Nanobody edits against a replicative DNA helicase

The target is the replicative DNA helicase of Amphritea atlantica, possibly just one domain of it: MTMKPPLYDEIHQLALDIVNASAAEDQRSIWSAYHDLELLCKSAEVNGQSHPFHWKTLADFTTAASAALNIYKKALNSAEQYDLVKYVASIKIAMAELYAEAGDSEKGVMIAKEANEAAKLTSDLELKREISEFLLQHS

The starting nanobody, numbered sequentially along its chain, is: QVQLAESGGGLVQPGGSLRLSCSASGGSRPFLYMGWYRQAPGKQRELVASIFLLFHPTTNYADSVKGRFTISRDNVEKRVYLEMNNLKPEDTAVYYCNALQGLDAYWGQGTQVTVSS

A model of the two together, with the target as the first chain:
């Protein structure tokens, strides 16, 4: 039985705020919403409400690759702790893309193979297709 | 280096249909958000339809196009589509593709859709 992540609506609204500010080319509002998203992730962690959805969402919006990878690692630790295999696979393929972009294709392929193993435990055909295509392109 | 290219615009009669496509090249990160905006002469650019890739993909539509337009995407091919049915003269505009990668926004050059007898 899959429950809605804690603070789902709050995270979703902040993500929408980023998108709407971006479409309006309002850089100050973009940064404010991103900062609020980060604070919410930290607060949830302190309050024992942490979920991989929180950190993964922040990482997805984080432009600098090294910073995004660090945040994905936080999300991955949470996903593995709670055995949320769809999140494990989704986070690992996102990390693989970043390693490949940074020129470390060997690490990218290694992590994508781990994502593939996790994805076998899911019924998410789109995620499986995404991982397979990455492996074909970079192997 | 991300570049977006729209296609599928054109001239169509009222009640007709068009399918717009937006393809992305450059960059390797997935897009969190892909959307279609339109701008008619003398009006502000407005959202038409979007798809947002958080926990579950979610779609959003402007009230004026609900039931007539459908957005979809292909993550592997990095494309987004807009199926436009039952077109009306009010749908005449330049249609722009928008996408976000991290906090960086990218826009296409636009494709003209004209609905006229």
């Amino acid at each position: 039985m899959t429950m809605k992540p804690p603070l789902y609506d709050e995270i979703h609204q902040l993500a929408l705020d980023i998108v709407n500010a971006s479409a309006a080319e309002d850089q100050r509002s973009i940064w404010s919403a991103y900062h609020d998203l980060e604070l919410l992730c930290k607060s949830a962690e302190v309050n024992g409400q942490s979920h991989p959805f929180h950190w993964k969402t922040l990482a997805d919006f984080t432009t600098a690759a090294s910073a995004a990878l660090n945040i994905y690692k936080k999300a991955l630790n949470s996903a593995e702790q709670y055995d949320l295999v769809k999140y494990v696979a989704s986070i690992k393929i996102a990390m693989a893309e970043l390693y490949a972009e940074a020129g470390d294709s060997e690490k990218g392929v290694m992590i994508a193979k781990e994502a593939n193993e996790a994805a076998k435990l899911t019924s998410d055909l789109e995620l499986k297709r995404e991982i397979s295509e990455f492996l074909l392109q970079h192997s | 280096q991300v570049q977006l290219a729209e296609s599928g615009g054109g001239l169509v009669q009222p009640g007709g249909s068009l399918r717009l496509s937006c393809s992305a090249s450059g960059g390797s990160r997935p897009f969190l958000y892909m959307g279609w905006y339109r701008q008619a002469p003398g009006k502000q650019r407005e959202l038409v339809a979007s798809i947002f890739l958080l926990f579950h993909p979610t779609t959003n539509y402007a009230d004026s196009v609900k039931g007539r337009f459908t957005i979809s995407r292909d993550n592997v091919e990095k494309r987004v589509y807009l199926e436009m049915n039952n077109l009306k003269p009010e749908d005449t505009a330049v249609y722009y593709c928008n996408a976000l990668q991290g906090l960086d926004a990218y826009w296409g050059q636009g494709t003209q859709v004209t609905v006229s007898s």

All structures and outcomes here are computed predictions, and none has been tested by experiment.

If the edit G102A is made, binding is predicted to improve. Gly102, in the binder's CDR3, only grazes the target's Asp60, Phe61 and Thr63, whereas alanine settles against Phe61 and Thr63. The added methyl probably fills a small gap. In CDR1, the binder's Ser28 also picks up a hydrogen bond to target Glu101. This mutant becomes the incumbent.

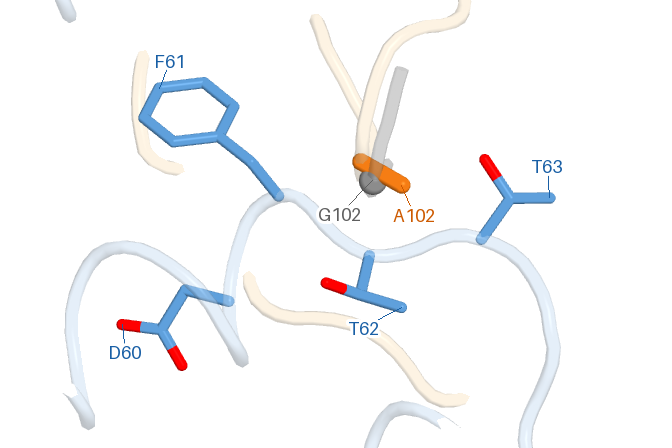
G102A near target Asp60, Phe61 and Thr63, with the old side chain in gray, the new one in orange and target residues in blue. Only one of the repeated predictions is pictured each time, with dashes for its possible hydrogen bonds; the description keeps to bonds found in a majority of the models.

L54A is expected to make the binder less potent than the incumbent. Leu54 in CDR2 lies against the target's His12, Ala15, Phe53 and Thr57, and alanine keeps only a faint touch on Phe53. The binder's Phe52 also loses target Leu16 and Val19. Shortening the leucine seems to leave a largely nonpolar patch uncovered, and the edit is dropped.

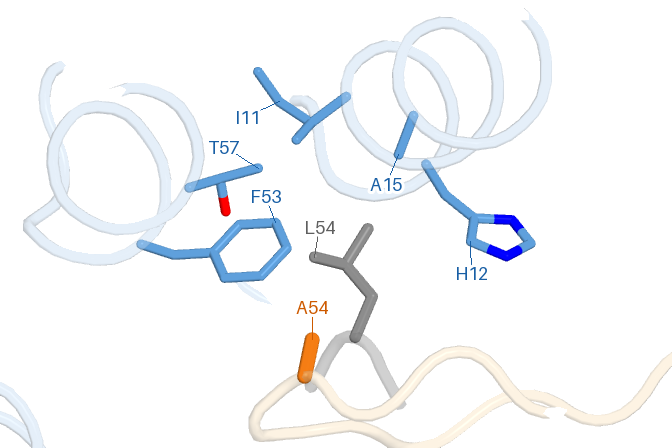
L54A among target His12, Ala15, Phe53 and Thr57.

The mutant carrying L32V and L100F is modelled to bind about as tightly as the incumbent. In CDR1, Val32 meets the target's Asp60 and Phe61 just as leucine does, and in CDR3, Phe100 takes over the contacts with target Val19 and Ser22. Neither site appears fussy about hydrophobic shape, but with nothing gained the incumbent stays.

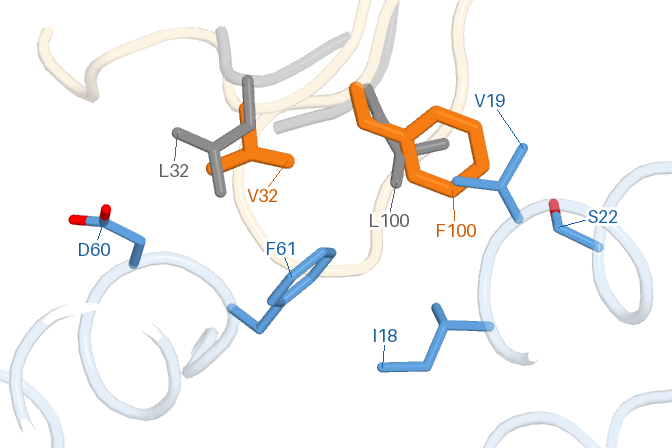
L32V and L100F with target Val19, Ser22, Asp60 and Phe61.

With A102W, the prediction is much worse binding. The binder's Ala102 fits against target Phe61 and Thr63, but with tryptophan there the complex cannot be reliably placed, so there are no new contacts to read. Most likely a space that suits a methyl cannot take an indole. Alanine stays.

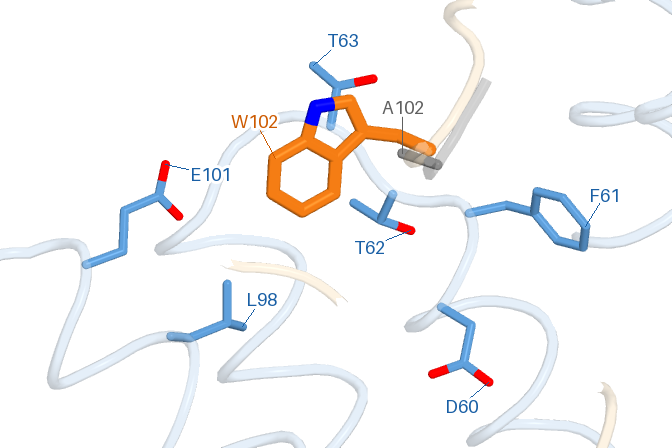
A102W beside target Asp60, Phe61, Thr62 and Thr63.

Against the incumbent, the mutant with Y33R and L100D loses on predicted affinity. Arg33 in CDR1 keeps the tyrosine's contact with target Val19 and adds hydrogen bonds to that residue's backbone and to Asn20. Asp100 retains target Val19 but loses Ser22, while the binder's Leu54 slips off target His12 and Phe53. Placing charges beside a valine may cost more in desolvation than the new bonds repay, though I cannot separate the edits. Neither is kept.

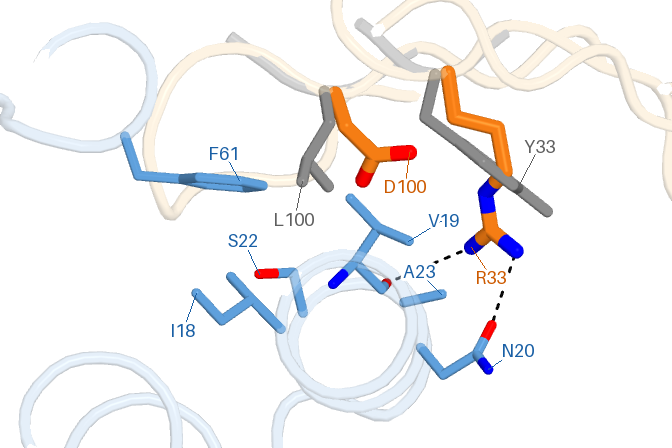
Y33R and L100D around target Val19, Asn20 and Ser22.

If P30V is introduced, binding is likely to be comparable. Pro30 in CDR1 rests on the target's Asp60, and valine only brushes Asp60 and Glu97. The binder's Arg29 also gives up a hydrogen bond to target Tyr72. These contacts seem to matter little, and the incumbent stands.

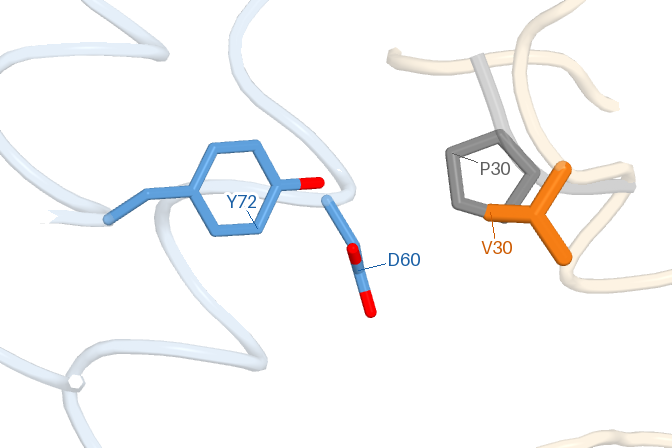
P30V near target Asp60 and Tyr72.

F55S should, by prediction, leave the binder weaker than the incumbent. Phe55 in CDR2 spreads across the target's N-terminal stretch, from Thr2 to Pro5, and onto Tyr8 and Phe53. Serine keeps Phe53 and hydrogen-bonds to target Tyr87, but loses the rest. A small polar group is apparently a poor exchange for a broad ring, so phenylalanine remains.

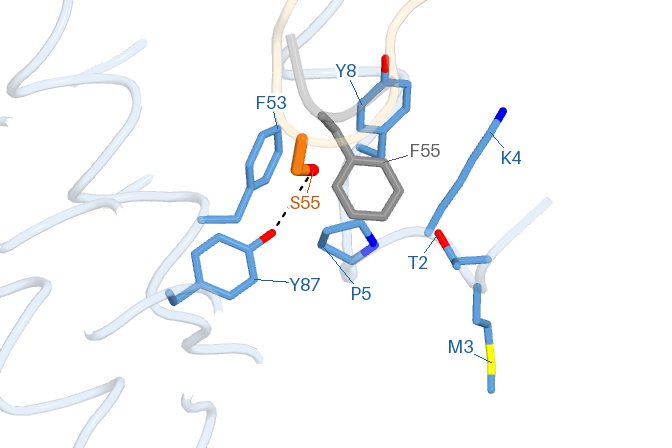
F55S with target Thr2 to Pro5, Tyr8, Phe53 and Tyr87.

The mutant combining L54Q and F55L has a lower computed affinity than the incumbent. Gln54 trades the leucine's nonpolar contacts for a hydrogen bond to target Thr57. Leu55 leaves the target's N terminus, Tyr8 and Phe53 for Lys86, Tyr87 and Ser90. Either edit could be responsible, and both fit the idea that this loop needs to cover target Phe53 and its surroundings. The pair is set aside.

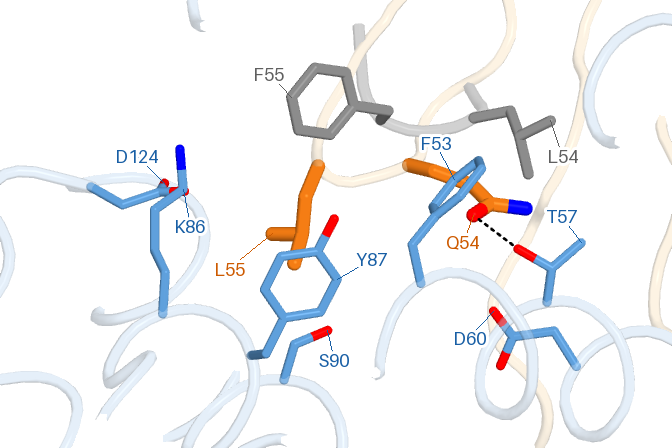
L54Q and F55L near target Phe53, Thr57, Lys86, Tyr87 and Ser90.

Put S28E, F52L and A105T together, and the modelled binding is better. In CDR1, Glu28 lies along the target's Ala100 and Glu101, bonds to Glu101 through backbone, and reaches far enough to hydrogen-bond with His138. In CDR2, Leu52 keeps target His12 and Leu16 but gives up the phenylalanine's contacts with Ala15, Val19 and Phe61. In CDR3, Thr105 stays against target Ser22, without the alanine's backbone hydrogen bond. The binder's Thr58 also gains a hydrogen bond to target His12. The new polar links may outweigh the lost packing, but no single edit can be credited. All three enter the incumbent.

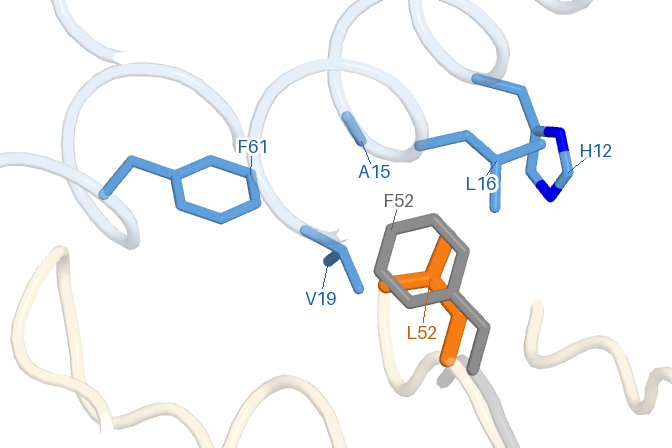
F52L facing target His12, Ala15, Leu16, Val19 and Phe61.

Against this new incumbent, F55Y ties on predicted affinity. The binder's Phe55 now sits by target Phe53, Lys86 and Tyr87. Tyrosine returns to the target's N terminus, hydrogen-bonding to Thr2 and Met3 and covering Lys4, Pro5, Tyr8 and Phe53, while a salt bridge from binder Arg73 to target Glu126 disappears. An aromatic ring seems to serve in either placement, and phenylalanine is retained.

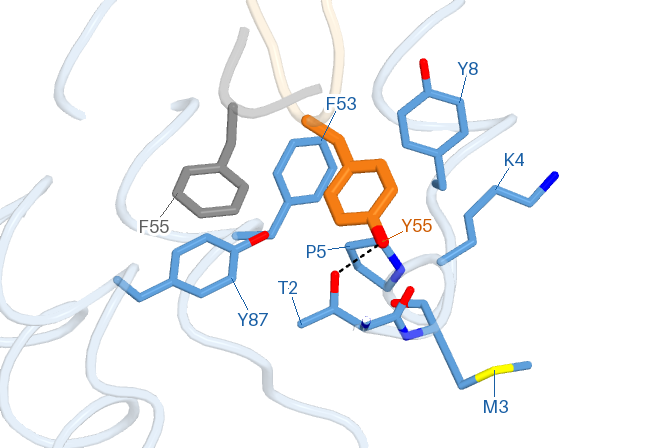
F55Y with target Thr2 to Pro5, Tyr8, Phe53 and Tyr87.

If L52N and L103A are made together, binding is likely to be far poorer. Leu103 in CDR3 nestles among the target's Ile18, Ile30, Tyr34 and Phe61. Alanine loses all that packing and shows only a main-chain hydrogen bond to Phe61. Asn52 loses target His12 and scarcely reaches Leu16. I suspect the emptied hydrophobic pocket matters most, although both edits strip away nonpolar contact and neither is tested alone. Both leucines stay.

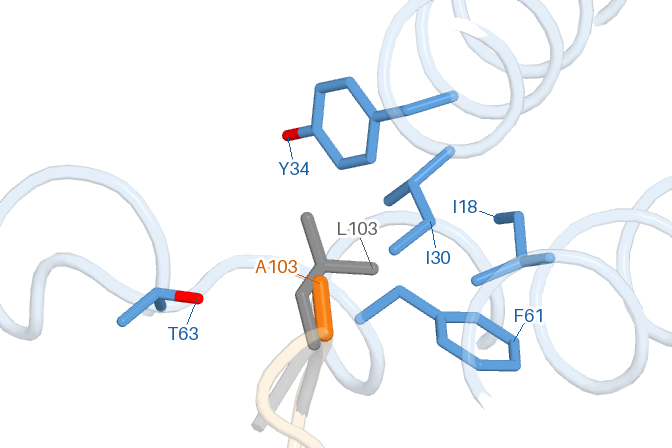
L103A among target Ile18, Ile30, Tyr34 and Phe61.

L32G with Y33H is expected to leave the binder as potent as the incumbent. Gly32 has no lasting contact where leucine meets target Asp60 and Phe61, and His33 sits against target Val19 as tyrosine does. The leucine side chain therefore looks dispensable, unless other changes offset its loss, such as the binder's Leu52 reaching target Ala15. The incumbent is unchanged.

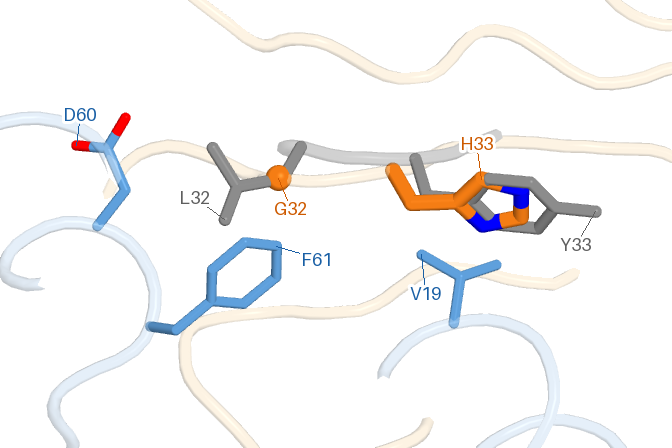
L32G and Y33H near target Val19, Asp60 and Phe61.

The mutant bearing R29L, Y33E and Q101P is predicted to bind far less tightly than the incumbent. Beforehand, the binder's Arg29 hydrogen-bonds to the backbone of target Ala59, Asp60 and Thr62, its Tyr33 covers target Val19, and its Gln101 in CDR3 just skims target Glu101. Afterwards no dependable binding arrangement emerges. Lost hydrogen bonds, an acid beside a valine and a proline distorting CDR3 are all conceivable causes, and this mutant cannot distinguish them. It is discarded.

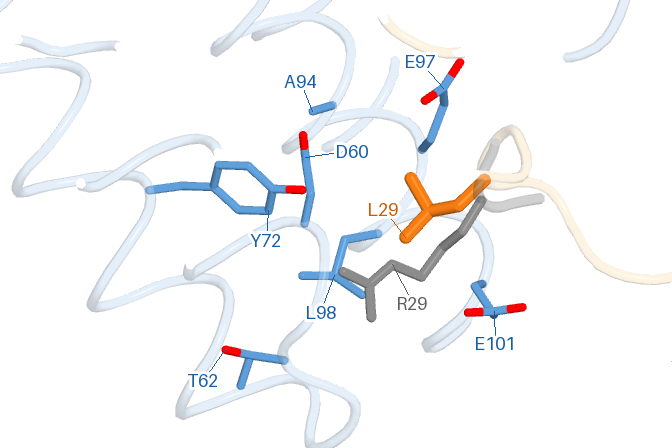
R29L, laid onto the earlier design's pose, near target Asp60, Thr62, Leu98 and Glu101.

As for Y33R paired with F55L, the computed binding is much worse. Arg33 still touches target Val19, this time without hydrogen bonds. Leu55 keeps target Tyr87 but loses Phe53 and Lys86, and the binder's Leu54 comes away from target His12, Ala15 and Phe53. CDR2 seems to lose much of its hold. Each edit has appeared in an earlier losing pair, but never alone, so the blame stays unassigned and neither is kept.

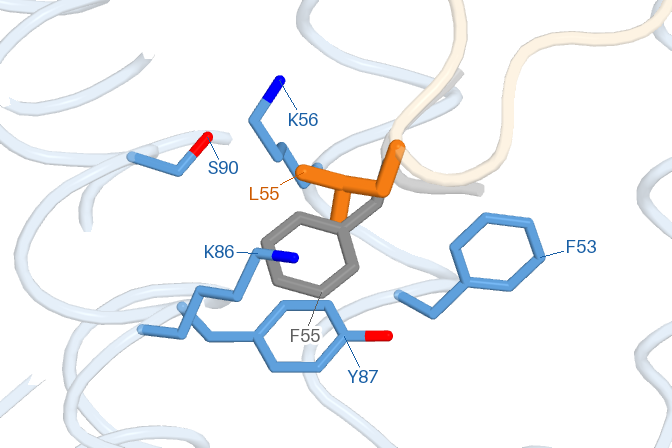
F55L beside target Phe53, Lys86 and Tyr87.

Against the incumbent, the mutant with Y33N and H56K wins on predicted affinity. Asn33 preserves the contact with target Val19 using a smaller, neutral side chain. In CDR2, His56 hardly reaches target Tyr8, whereas lysine lies against Met1, and the binder's Phe55 shifts from target Tyr87 to Met3 and Lys4. Closer engagement of the N terminus might help, but F55Y reaches that region with no gain, so the contacts are an incomplete explanation. Both edits are carried forward.

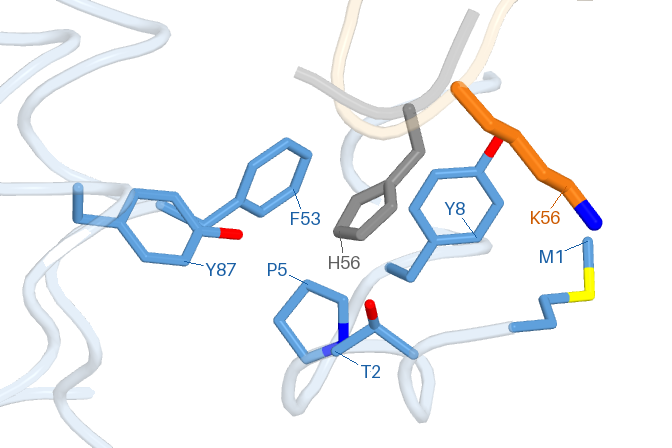
H56K near target Met1, Thr2, Pro5 and Tyr8.

If R29L is made on its own, binding is likely to be comparable to the incumbent's. The arginine's hydrogen bonds to the backbone of target Ala59, Asp60 and Thr62 vanish, but leucine keeps the contacts with Leu98 and Glu101 and adds Glu97. Nonpolar packing can apparently stand in for those bonds. This points toward Y33E, Q101P or the combination as the trouble in the earlier triple mutant, though the background differs. Arginine is retained.

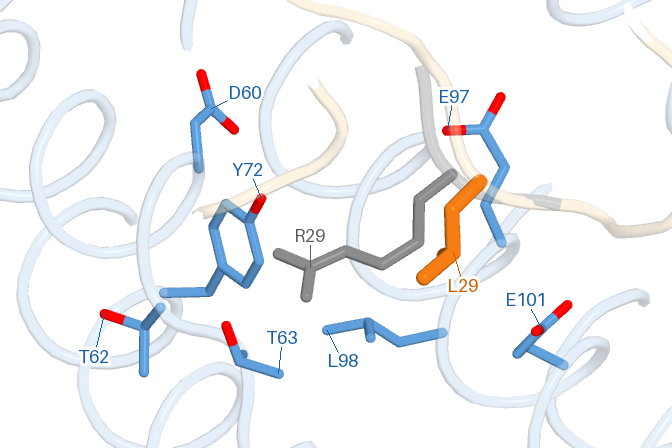
R29L with target Asp60, Thr62, Glu97, Leu98 and Glu101.

The best design overall carries S28E, Y33N, F52L, H56K, G102A and A105T. It is predicted to bind far better than the starting nanobody, with a confidently modelled interface.

Its sequence is: QVQLAESGGGLVQPGGSLRLSCSASGGERPFLNMGWYRQAPGKQRELVASILLLFKPTTNYADSVKGRFTISRDNVEKRVYLEMNNLKPEDTAVYYCNALQALDTYWGQGTQVTVSS

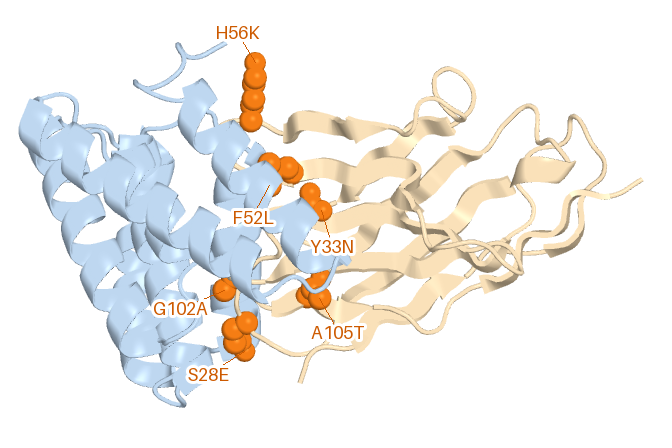
The whole final complex, with the target in pale blue, the binder in pale orange and side chains that differ from the start as orange spheres.

What the predictions favor against this target is well-fitted hydrophobic contact from CDR2 and CDR3. The binder's position 102 wants a small side chain against target Phe61 and Thr63, with alanine preferred to glycine. Leucine at 103 fills the pocket of target Ile18, Ile30, Tyr34 and Phe61 and is probably an anchor. Position 54 favors leucine over target His12, Ala15 and Phe53, and 55 an aromatic ring near Phe53. At 52, leucine or phenylalanine covers target Leu16.

Binder positions 29, 30 and 32 look more forgiving, and 100 accepts leucine or phenylalanine. Position 33 takes neutral side chains of various sizes beside target Val19. Glu28, Asn33, Leu52, Lys56 and Thr105 are supported only in the combinations that introduce them. The framework's Asp74 and Glu77 form salt bridges to target Arg129, though no edit tests their worth.

The predictions argue against a bulky residue at binder position 102, against trimming Leu54 and against a small polar residue at 55. More tentatively, since these edits never come alone, they discourage shrinking Leu103, polar residues at 52 or 54, leucine at 55, proline at 101, and charges at 33 or 100. New hydrogen bonds do not reliably make up for lost hydrophobic cover on this surface.